Substitutions in a minibinder against the UPF0301 protein DCZ13_11020

The starting design was a helical minibinder of 84 residues, directed at the UPF0301 protein DCZ13_11020 from a Porticoccaceae bacterium. All structures and outcomes here were computed by a model, and none was tested experimentally.

Target sequence: MNSQKTSADTTTDCLRGQLLIAMPGLVGSTFANTVVYICEHTDKGAWGLTVNKQLGAPVSEIFDQFELGYSEYAGARPLLLGGPVHRGQGFVLHRREDDREWEATVAVDEQVNLTASRDIIEAIAADQGPSDNLIILGCAGWSAGQLEEELLANAWLTVPTDADFLFNAPFDQRVAIAAARIGVDLSQLSTSAGHA

Starting design: SMFMSQEDIEEFYKDAKAFLEDVQANGADEAEIQQLKDDIVLAMIFVFFLAKNAKTESSKKLYEQLKELLEAMQDQLEELEAQQ

Predicted starting complex, target first:
């Protein structure tokens, strides 16, 4: 009857399309001060892309590797570090456009697609790609049950998001803006031990 | 290469399976195990992309089989870690 029913064994809702914000308890990890966009979450694990960390290199380095021409504007855009896993593997997070198809695309949510094929890179270099896009190297991964255990241990805040935040919020403000959406001020949590 | 093909995933699976058999017999260091965990995550991501973009029913079935094999390999690796 209803395909929306879940088993009694499911204890955590799927987090695909949501943000994870690292809580102060994640001190000393590579995820400190990170915002992660979850691209897939099942009982077998999860993976996602950090969306607030820049590599310190422009996207033109990718275009050069593909031997593509590009405008100064397209080439100067920041290249993001998506996480510690396979830093040579590229992903393009972009706003869904119903009139366009790319060779290797999945929908993460109703507004946001993820594409991992050369054709979107070529289009972006030619100023013909989706205007809202992030080019990201590497990803973050969780084994089965690992993300759920970290959530129970309060390592992450979960926050709903949308395309406007993902593509338009300033990178250095993303943690604070996302936390504020659910009424949280992380500066009070992380510095409460030492602050007057 | 920035993108994995079906052939890359199949070759990875074959090599990873041989590595796991060696680990059961001889052990492995933590860095090698972590590298394999990371490689399995990547392979599963690209199988997911291939499955979503498959144009024939036979391709869709193949990618589902690869997904199941990679998931089983993750489980086996987690069991090996728990025994150490």
């Amino acid at each position: 009857m209803n395909s929306q029913k879940t088993s009694a064994d499911t204890t955590t809702d799927c987090l695909r399309g949501q943000l994870l914000i690292a809580m102060p308890g994640l001190v000393g990890s590579t995820f400190a001060n990170t915002v992660v966009y979850i691209c897939e979450h099942t009982d077998k694990g999860a993976w996602g892309l950090t969306v607030n960390k820049q590599l310190g290199a422009p996207v033109s380095e990718i275009f050069d590797q593909f031997e593509l021409g590009y405008s100064e504007y397209a080439g100067a855009r920041p290249l993001l570090l998506g996480g510690p896993v396979h830093r040579g593997q590229g992903f393009v997070l972009h706003r869904r456009e119903d009139d366009r198809e790319w060779e290797a695309t999945v929908a993460v949510d109703e507004q946001v697609n993820l594409t991992a094929s050369r054709d979107i890179i070529e289009a972006i270099a030619a100023d013909q790609g989706p205007s809202d896009n992030l080019i990201i190297l590497g990803c973050a991964g969780w084994s089965a049950g690992q993300l759920e255990e970290e959530l129970l241990a309060n390592a992450w805040l979960t926050v709903p998001t949308d395309a406007d935040f993902l593509f338009n919020a300033p990178f250095d403000q993303r943690v604070a803006i996302a936390a504020a959406r659910i009424g949280v001020d992380l500066s009070q949590l992380s510095t409460s031990a030492g602050h007057a | 290469s920035m993108f994995m093909s079906q052939e890359d995933i199949e070759e990875f699976y074959k090599d990873a399976k041989a590595f796991l058999e060696d680990v059961q017999a001889n052990g492995a260091d933590e860095a090698e195990i972590q590298q394999l965990k990371d490689d399995i995550v990547l392979a599963m991501i690209f199988v997911f992309f291939l499955a979503k973009n498959a144009k024939t029913e036979s391709s869709k079935k193949l990618y589902e089989q690869l997904k199941e094999l990679l998931e089983a390999m993750q489980d086996q690796l987690e069991e090996l870690e728990a025994q150490q």

The binder's second helix lay across the target's strands, with Ile45 against target Trp47 and Phe91, Phe48 and Lys52 against Val106, and Phe49 among Ala104 to Val106 and Leu114 to Ala116. Binder Asp38, Asp39 and Leu42 met the target loop carrying Val85, His86 and Gln89. In the binder's N-terminal loop, Met2 reached target Ile62, Phe66 and Gly90, while Phe3 rested on Ala116 to Arg118. From the third helix, Glu71 touched target Lys44 and Asp75 formed a salt bridge with it. This design was the first baseline, the best design so far, against which each step was judged.

Step 1. Asn53Arg with Glu71Lys was predicted to diminish binding greatly. The model could not place the variant reliably. Binder Asn53, in the second helix, had touched target Ala104 and hydrogen-bonded to the backbone of Thr105, a short reach that may not suit arginine. Lys71 would also have brought positive charge near target Lys44. Either could have been responsible.

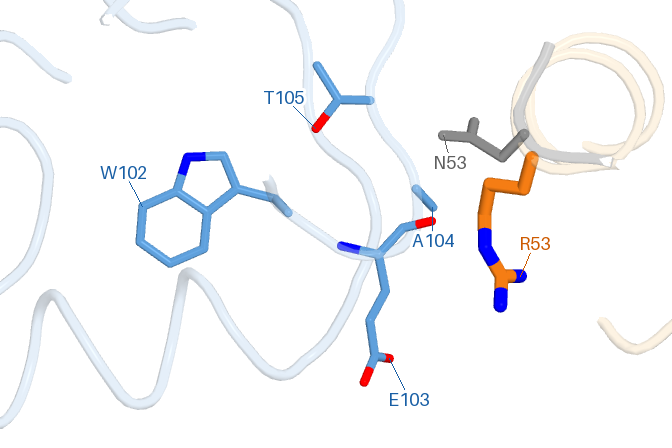
Asn53Arg near target Glu103, Ala104 and Thr105, with the variant laid onto the earlier pose and the old side chain gray, the new one orange and target residues blue. Here and below, any dashes link polar atoms that lie close in one sampled model; the description keeps to bonds found in a majority of the models.

Step 2. Ile45Leu and Phe48Arg together scored far below the baseline, and no dependable binding mode emerged. Binder Ile45 had sat against target Trp47 and Phe91, and Phe48 against Val106. Leucine keeps the hydrophobicity but branches differently, while arginine replaces a ring with a charge, so this nonpolar patch may have been disturbed in both shape and chemistry.

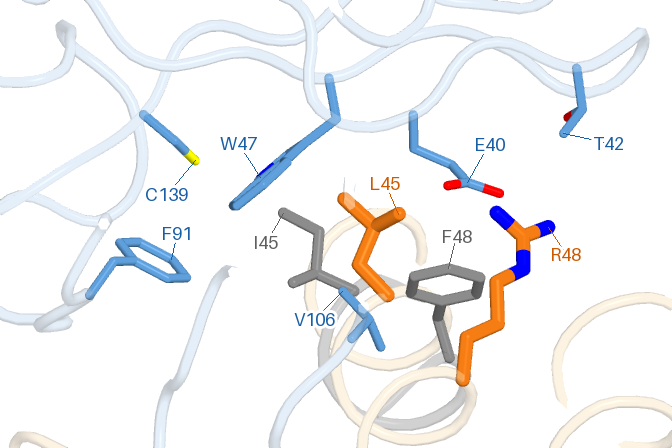
Ile45Leu and Phe48Arg with target Glu40, Trp47, Phe91 and Val106.

Step 3. Gln35Asn with Phe49Trp brought a large predicted loss, leaving the binder's position uncertain. Binder Gln35 had only grazed target His86, whereas Phe49 had been surrounded by target residues including Ala104, Val106, Leu114 and Ala116. Crowding by the larger indole ring seemed the likelier cause, although it was not tested alone.

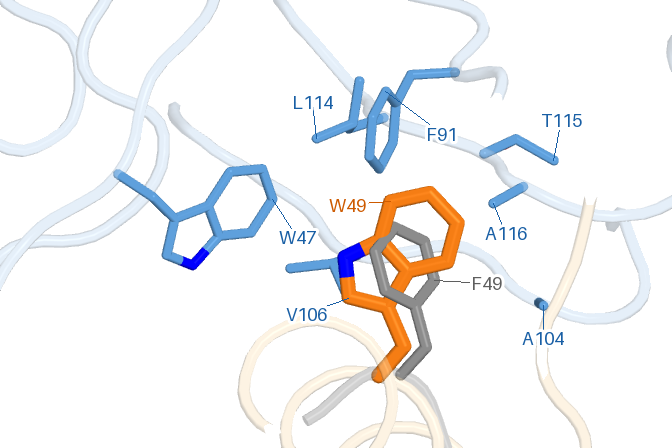
Phe49Trp among target Phe91, Ala104, Val106, Leu114 and Ala116.

Step 4. Ile9Val with Gln35Glu scored above the baseline. Binder position 9, in the first helix, had no lasting target contact with either residue, and Glu35 gave up the glutamine's faint touch on target His86. The contacts therefore did not explain the predicted gain. Both substitutions were carried forward in the new baseline.

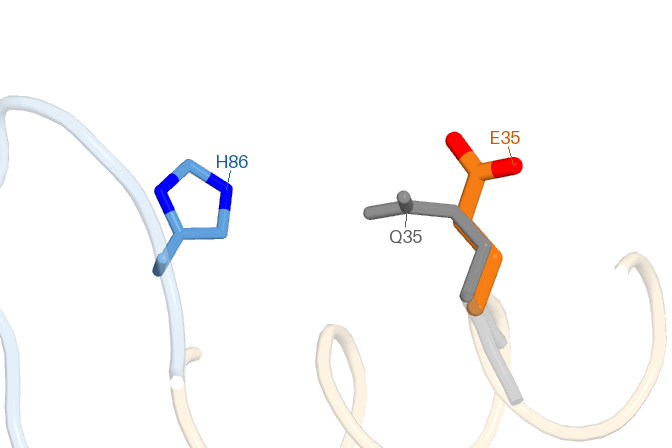
Gln35Glu near target His86.

Step 5. The variant carrying Lys14Glu and Leu42Lys was less likely to bind, by the model. Binder position 14 stayed clear of the target. Lys42 kept the leucine's contact with target His86 but not with Gln89, which now met binder Phe46 and lost its hydrogen bond to the Ser1 backbone. The loss could have come from this rearrangement or from the charge reversal at position 14, and the baseline stood.

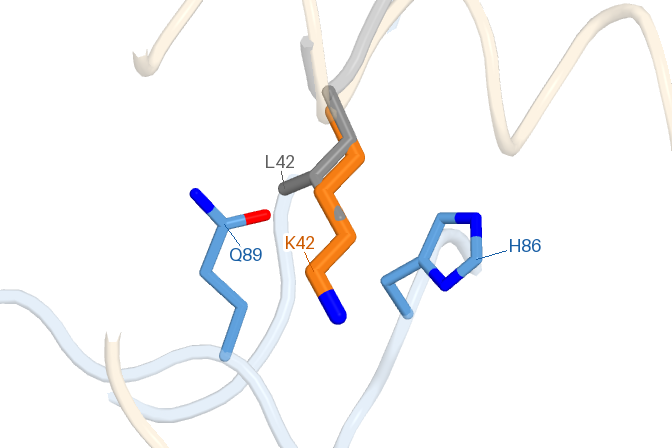
Leu42Lys beside target His86 and Gln89.

Step 6. Ser1Pro with Leu42Ala was expected to make a weaker binder. Proline, which has no ordinary backbone amide hydrogen, gave up the bond to target Gln89 and merely brushed Gly88. The short Ala42 no longer reached target His86 and hardly met Gln89. Binder Met2 also lost its packing and backbone pairing with target Gly90, and Phe3 left Ala116, suggesting a looser N-terminal loop.

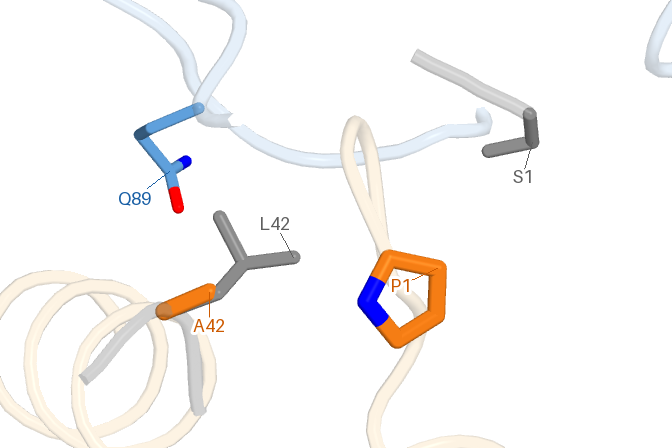
Ser1Pro and Leu42Ala near target Gln89, with the old binder laid onto the new pose.

Step 7. A large predicted loss followed Met2Arg with Phe48Lys, and the model settled on no clear arrangement. Binder Met2 had lain against target Ile62 and Phe66 while pairing with the Gly90 backbone, and Phe48 had covered Val106. Both substitutions put charge against nonpolar surface, which was probably costly, though their shares could not be separated.

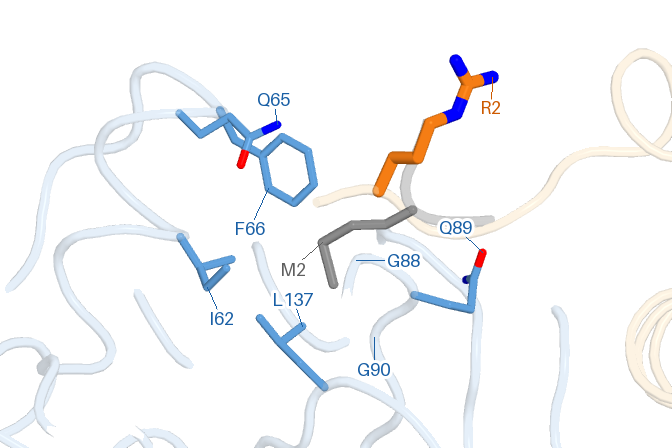
Met2Arg with target Ile62, Phe66, Gln89, Gly90 and Leu137.

Step 8. Phe46Gln with Glu78Arg scored below the baseline. Binder Phe46 had rested on target Phe91, but glutamine only skimmed Gln89. In the third helix, Arg78 lost the glutamate's marginal contact with target Ser143 and Ala144. Binder Phe3 gained contact with target Phe66 and Ile121, and the Met2 backbone took over from Ser1 in bonding to Gln89, but this apparently did not compensate.

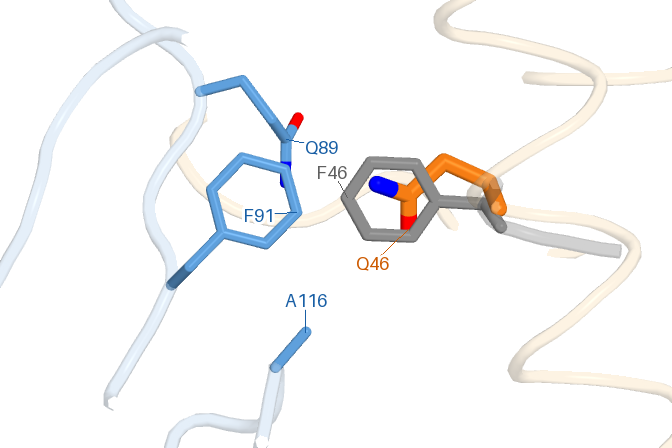
Phe46Gln near target Gln89, Phe91 and Ala116.

Step 9. With Ile45Phe and Phe49His, the design was far less likely to bind, by the model, and had no trustworthy placement. Both positions lay in the middle of the interface and shared target Phe91 as a neighbor. Phenylalanine may have been too bulky beside target Trp47, and histidine too polar for the pocket lined by Val106 and Leu114.

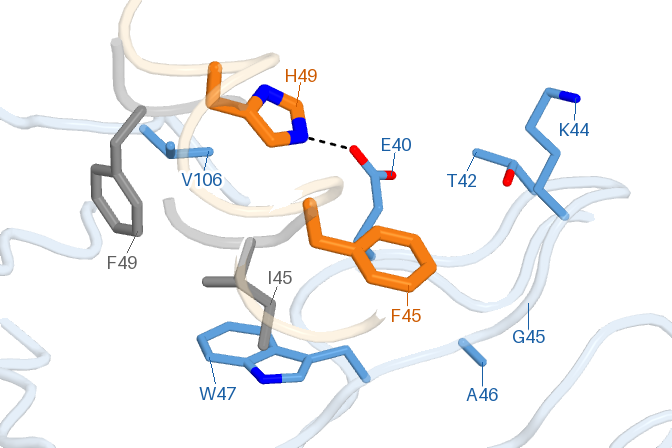
Ile45Phe and Phe49His with target Glu40, Ala46, Trp47 and Val106.

Step 10. Phe3Tyr with Met4Tyr was predicted to diminish binding. Binder Tyr3 moved from target Ala116 and Ser117 to Ala104, while Tyr4, like the methionine, made only glancing contact with Gln89. Binder Met2 gained a backbone bond to target Gln89 as Ser1 lost one, but it gave up Ile62 and its pairing with Gly90. The tyrosines seemed to have unseated the N-terminal loop.

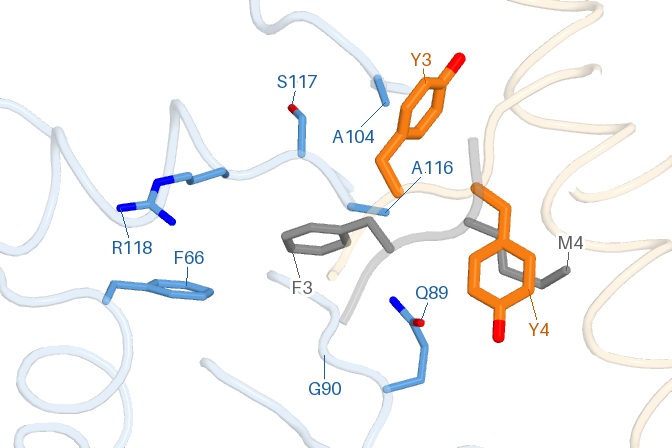
Phe3Tyr and Met4Tyr with target Gln89, Ala104, Ala116 and Ser117.

Step 11. Leu42Lys with Glu68Ala was predicted to boost binding greatly. Binder Lys42 again touched target His86 without Gln89, and position 68, in the third helix, had no stable target contact before or after. Binder Met2 added contact with target Leu137 and replaced Ser1 in bonding to Gln89. Binder Phe3 gained target Phe66 and left Ala116, and Phe49 lost Thr105.

A better-seated N-terminal loop may have helped. However, Leu42Lys had scored below this same baseline when paired with Lys14Glu, so the lysine alone could not be credited. Alanine favors helices and removed a negative charge, but any such effect was conjecture. Both substitutions entered the new baseline.

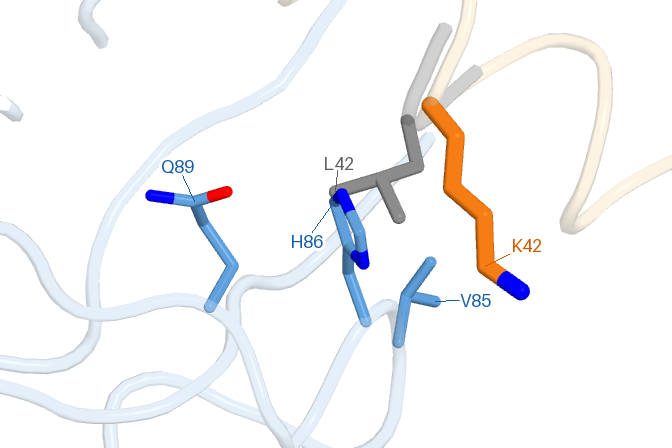
Leu42Lys beside target Val85, His86 and Gln89.

Step 12. Met2Leu with Gln74Tyr gave what was expected to be a much weaker binder, with no well-defined position on the target. The flexible, unbranched binder Met2 had fitted among target Ile62, Phe66, Gly90 and Leu137, where branched leucine may fit poorly. Binder Gln74 had touched target Lys44 and hydrogen-bonded to its backbone, a geometry that tyrosine would struggle to reproduce.

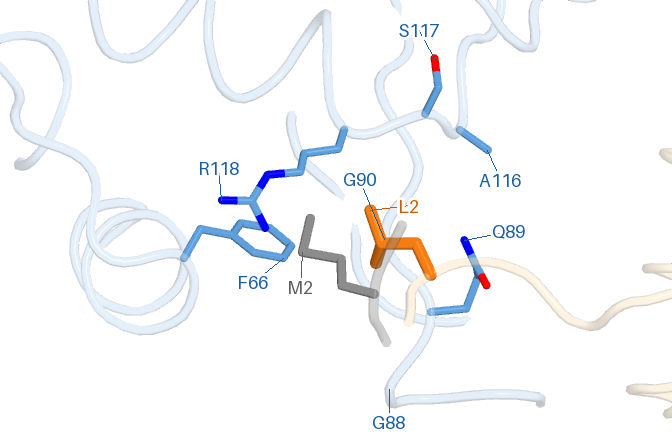
Met2Leu with target Phe66, Gly88, Gln89 and Gly90.

Step 13. Lys42Met with Ile45Trp scored far below the baseline, and the binder shifted on the target. Binder Met42 met target Cys139 instead of His86. Trp45 kept target Trp47 but traded Phe91 and Cys139 for Glu40, Gly45 and Ala46, hydrogen-bonding to the Ala46 backbone. Binder Val41 lost target Val85, Met44 lost Gly45, and Met4 lost its backbone pairing with Ala116. The large ring may have made its new contacts by displacing the helix.

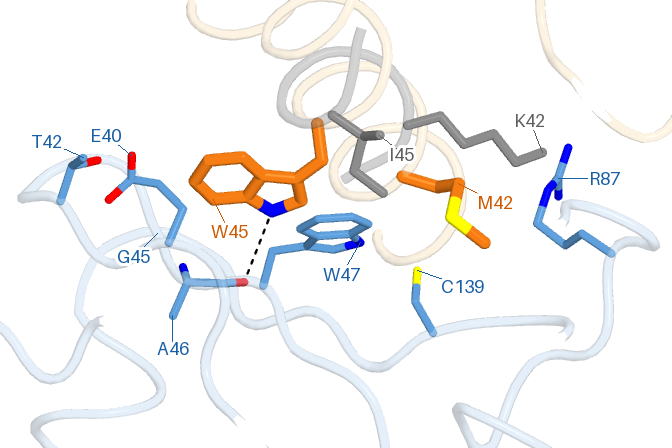
Ile45Trp and Lys42Met with target Glu40, Ala46, Trp47 and Cys139.

Step 14. Met44Leu with Phe46Glu produced a large predicted loss. Binder Met44 had lain along target Gly45, Ala46 and Trp47, and the shorter leucine held none of them. Glu46 exchanged ring packing on target His86 for a hydrogen bond to Gln89, which binder Lys42 now contacted too. The backbone bonds from binder Met2 to target Gln89 and from Met4 to Ala116 disappeared. New polar contacts apparently could not replace what was lost.

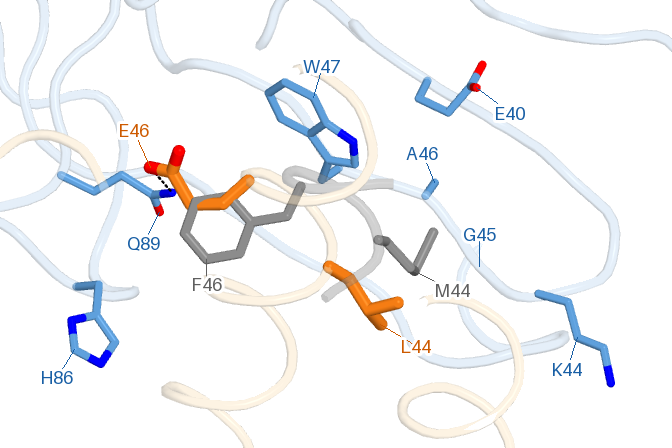
Met44Leu and Phe46Glu with target Gly45, Ala46, Trp47, His86 and Gln89.

Step 15. Phe46Ile with Leu77Asn left predicted binding about unchanged. Binder Ile46 lost the ring's contact with target His86, while position 77 stayed at the fringe near Ser143. Binder Phe3 gained target Gly90 and Ala116, and Met4 touched Gln89 but lost its pairing with Ala116. The ring at position 46 thus seemed dispensable here. The baseline was kept.

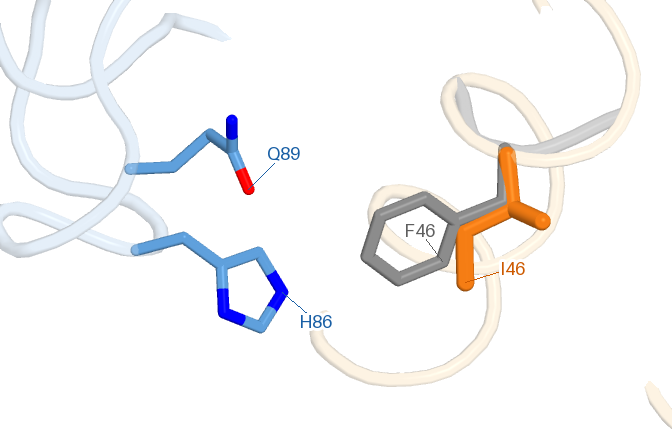
Phe46Ile near target His86 and Gln89.

Step 16. Met44Leu with Lys52Ile was predicted to diminish binding sharply, and the model found no convincing way to seat it. Binder Lys52 had lain against target Val106, and isoleucine is shorter and less favorable in a helix. This was another large loss involving Leu44, which hinted that methionine's reach toward target Trp47 mattered, though the substitution was never made alone.

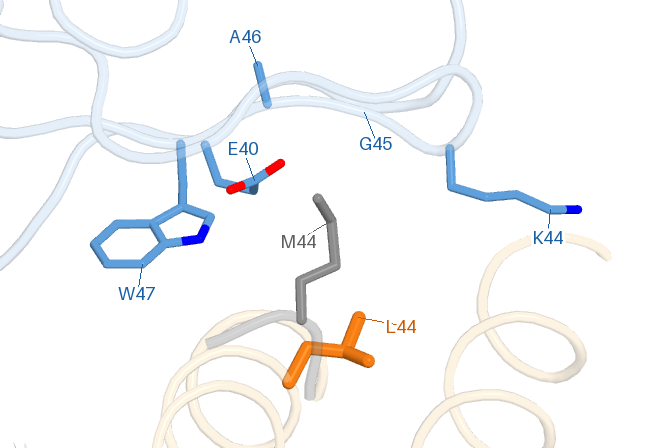
Met44Leu with target Gly45, Ala46 and Trp47.

Step 17. Lys42Glu with Phe46Leu scored far below the baseline and could not be positioned with any certainty. Both binder residues had flanked target His86. Since isoleucine had been tolerated at position 46, the charge reversal at position 42 was the more plausible cause, although leucine need not behave like isoleucine.

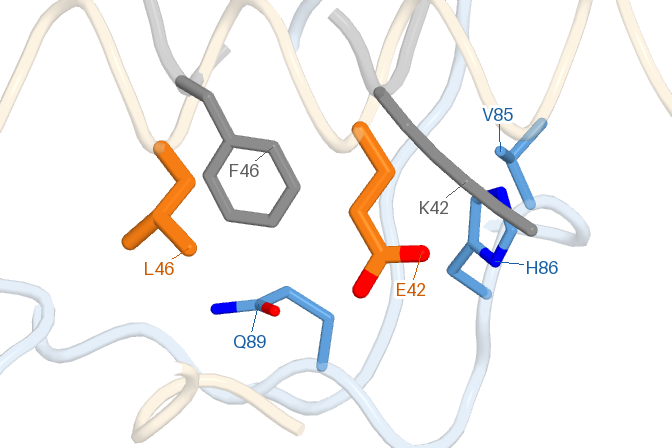
Lys42Glu and Phe46Leu near target Val85, His86 and Gln89.

The best design came from step 11 and carried Ile9Val, Gln35Glu, Leu42Lys and Glu68Ala. It scored far above the starting design, and its interface was predicted with confidence.

Final design: SMFMSQEDVEEFYKDAKAFLEDVQANGADEAEIQELKDDIVKAMIFVFFLAKNAKTESSKKLYEQLKALLEAMQDQLEELEAQQ

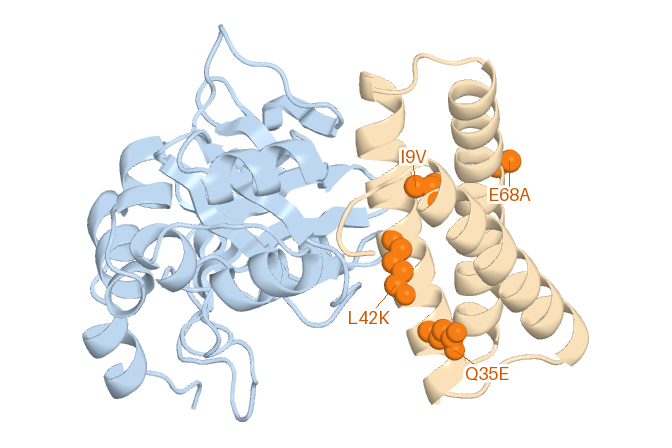
The final complex, with the target pale blue, the binder pale orange and the side chains that differ from the start as orange spheres.

Because substitutions came in pairs, the preferences at single positions remain inferences. The predictions favored a closely fitted hydrophobic face on the binder's second helix: a long, flexible Met44 along target Gly45 to Trp47, a compact Ile45 against Trp47, Phe91 and Cys139, Phe48 over Trp47 and Val106, and Phe49 in the pocket of Phe91, Ala104, Val106, Leu114 and Ala116. They also favored the binder's N-terminal loop, with Met2 against target Ile62, Phe66 and Leu137, Phe3 against Phe66 and Ile121, and backbone bonds from Met2 to Gly90 and Met4 to Ala116.

Around this core, the favored design kept short-reaching amides at binder positions 53 and 74, bonded to the backbones of target Thr105 and Lys44, and long side chains at 42 and 52, against target His86 and Val106. The benefit of Lys42 depended on its accompanying substitution. The predictions argued against positive charge at binder positions 2 and 48, larger rings at 45 and 49, polar residues at 46 and 49, alanine or glutamate at 42, and tyrosines at 3 and 4. Even leucine at 2, 44 or 45 appeared only in large predicted losses, suggesting that this target wants the right shape as well as hydrophobicity.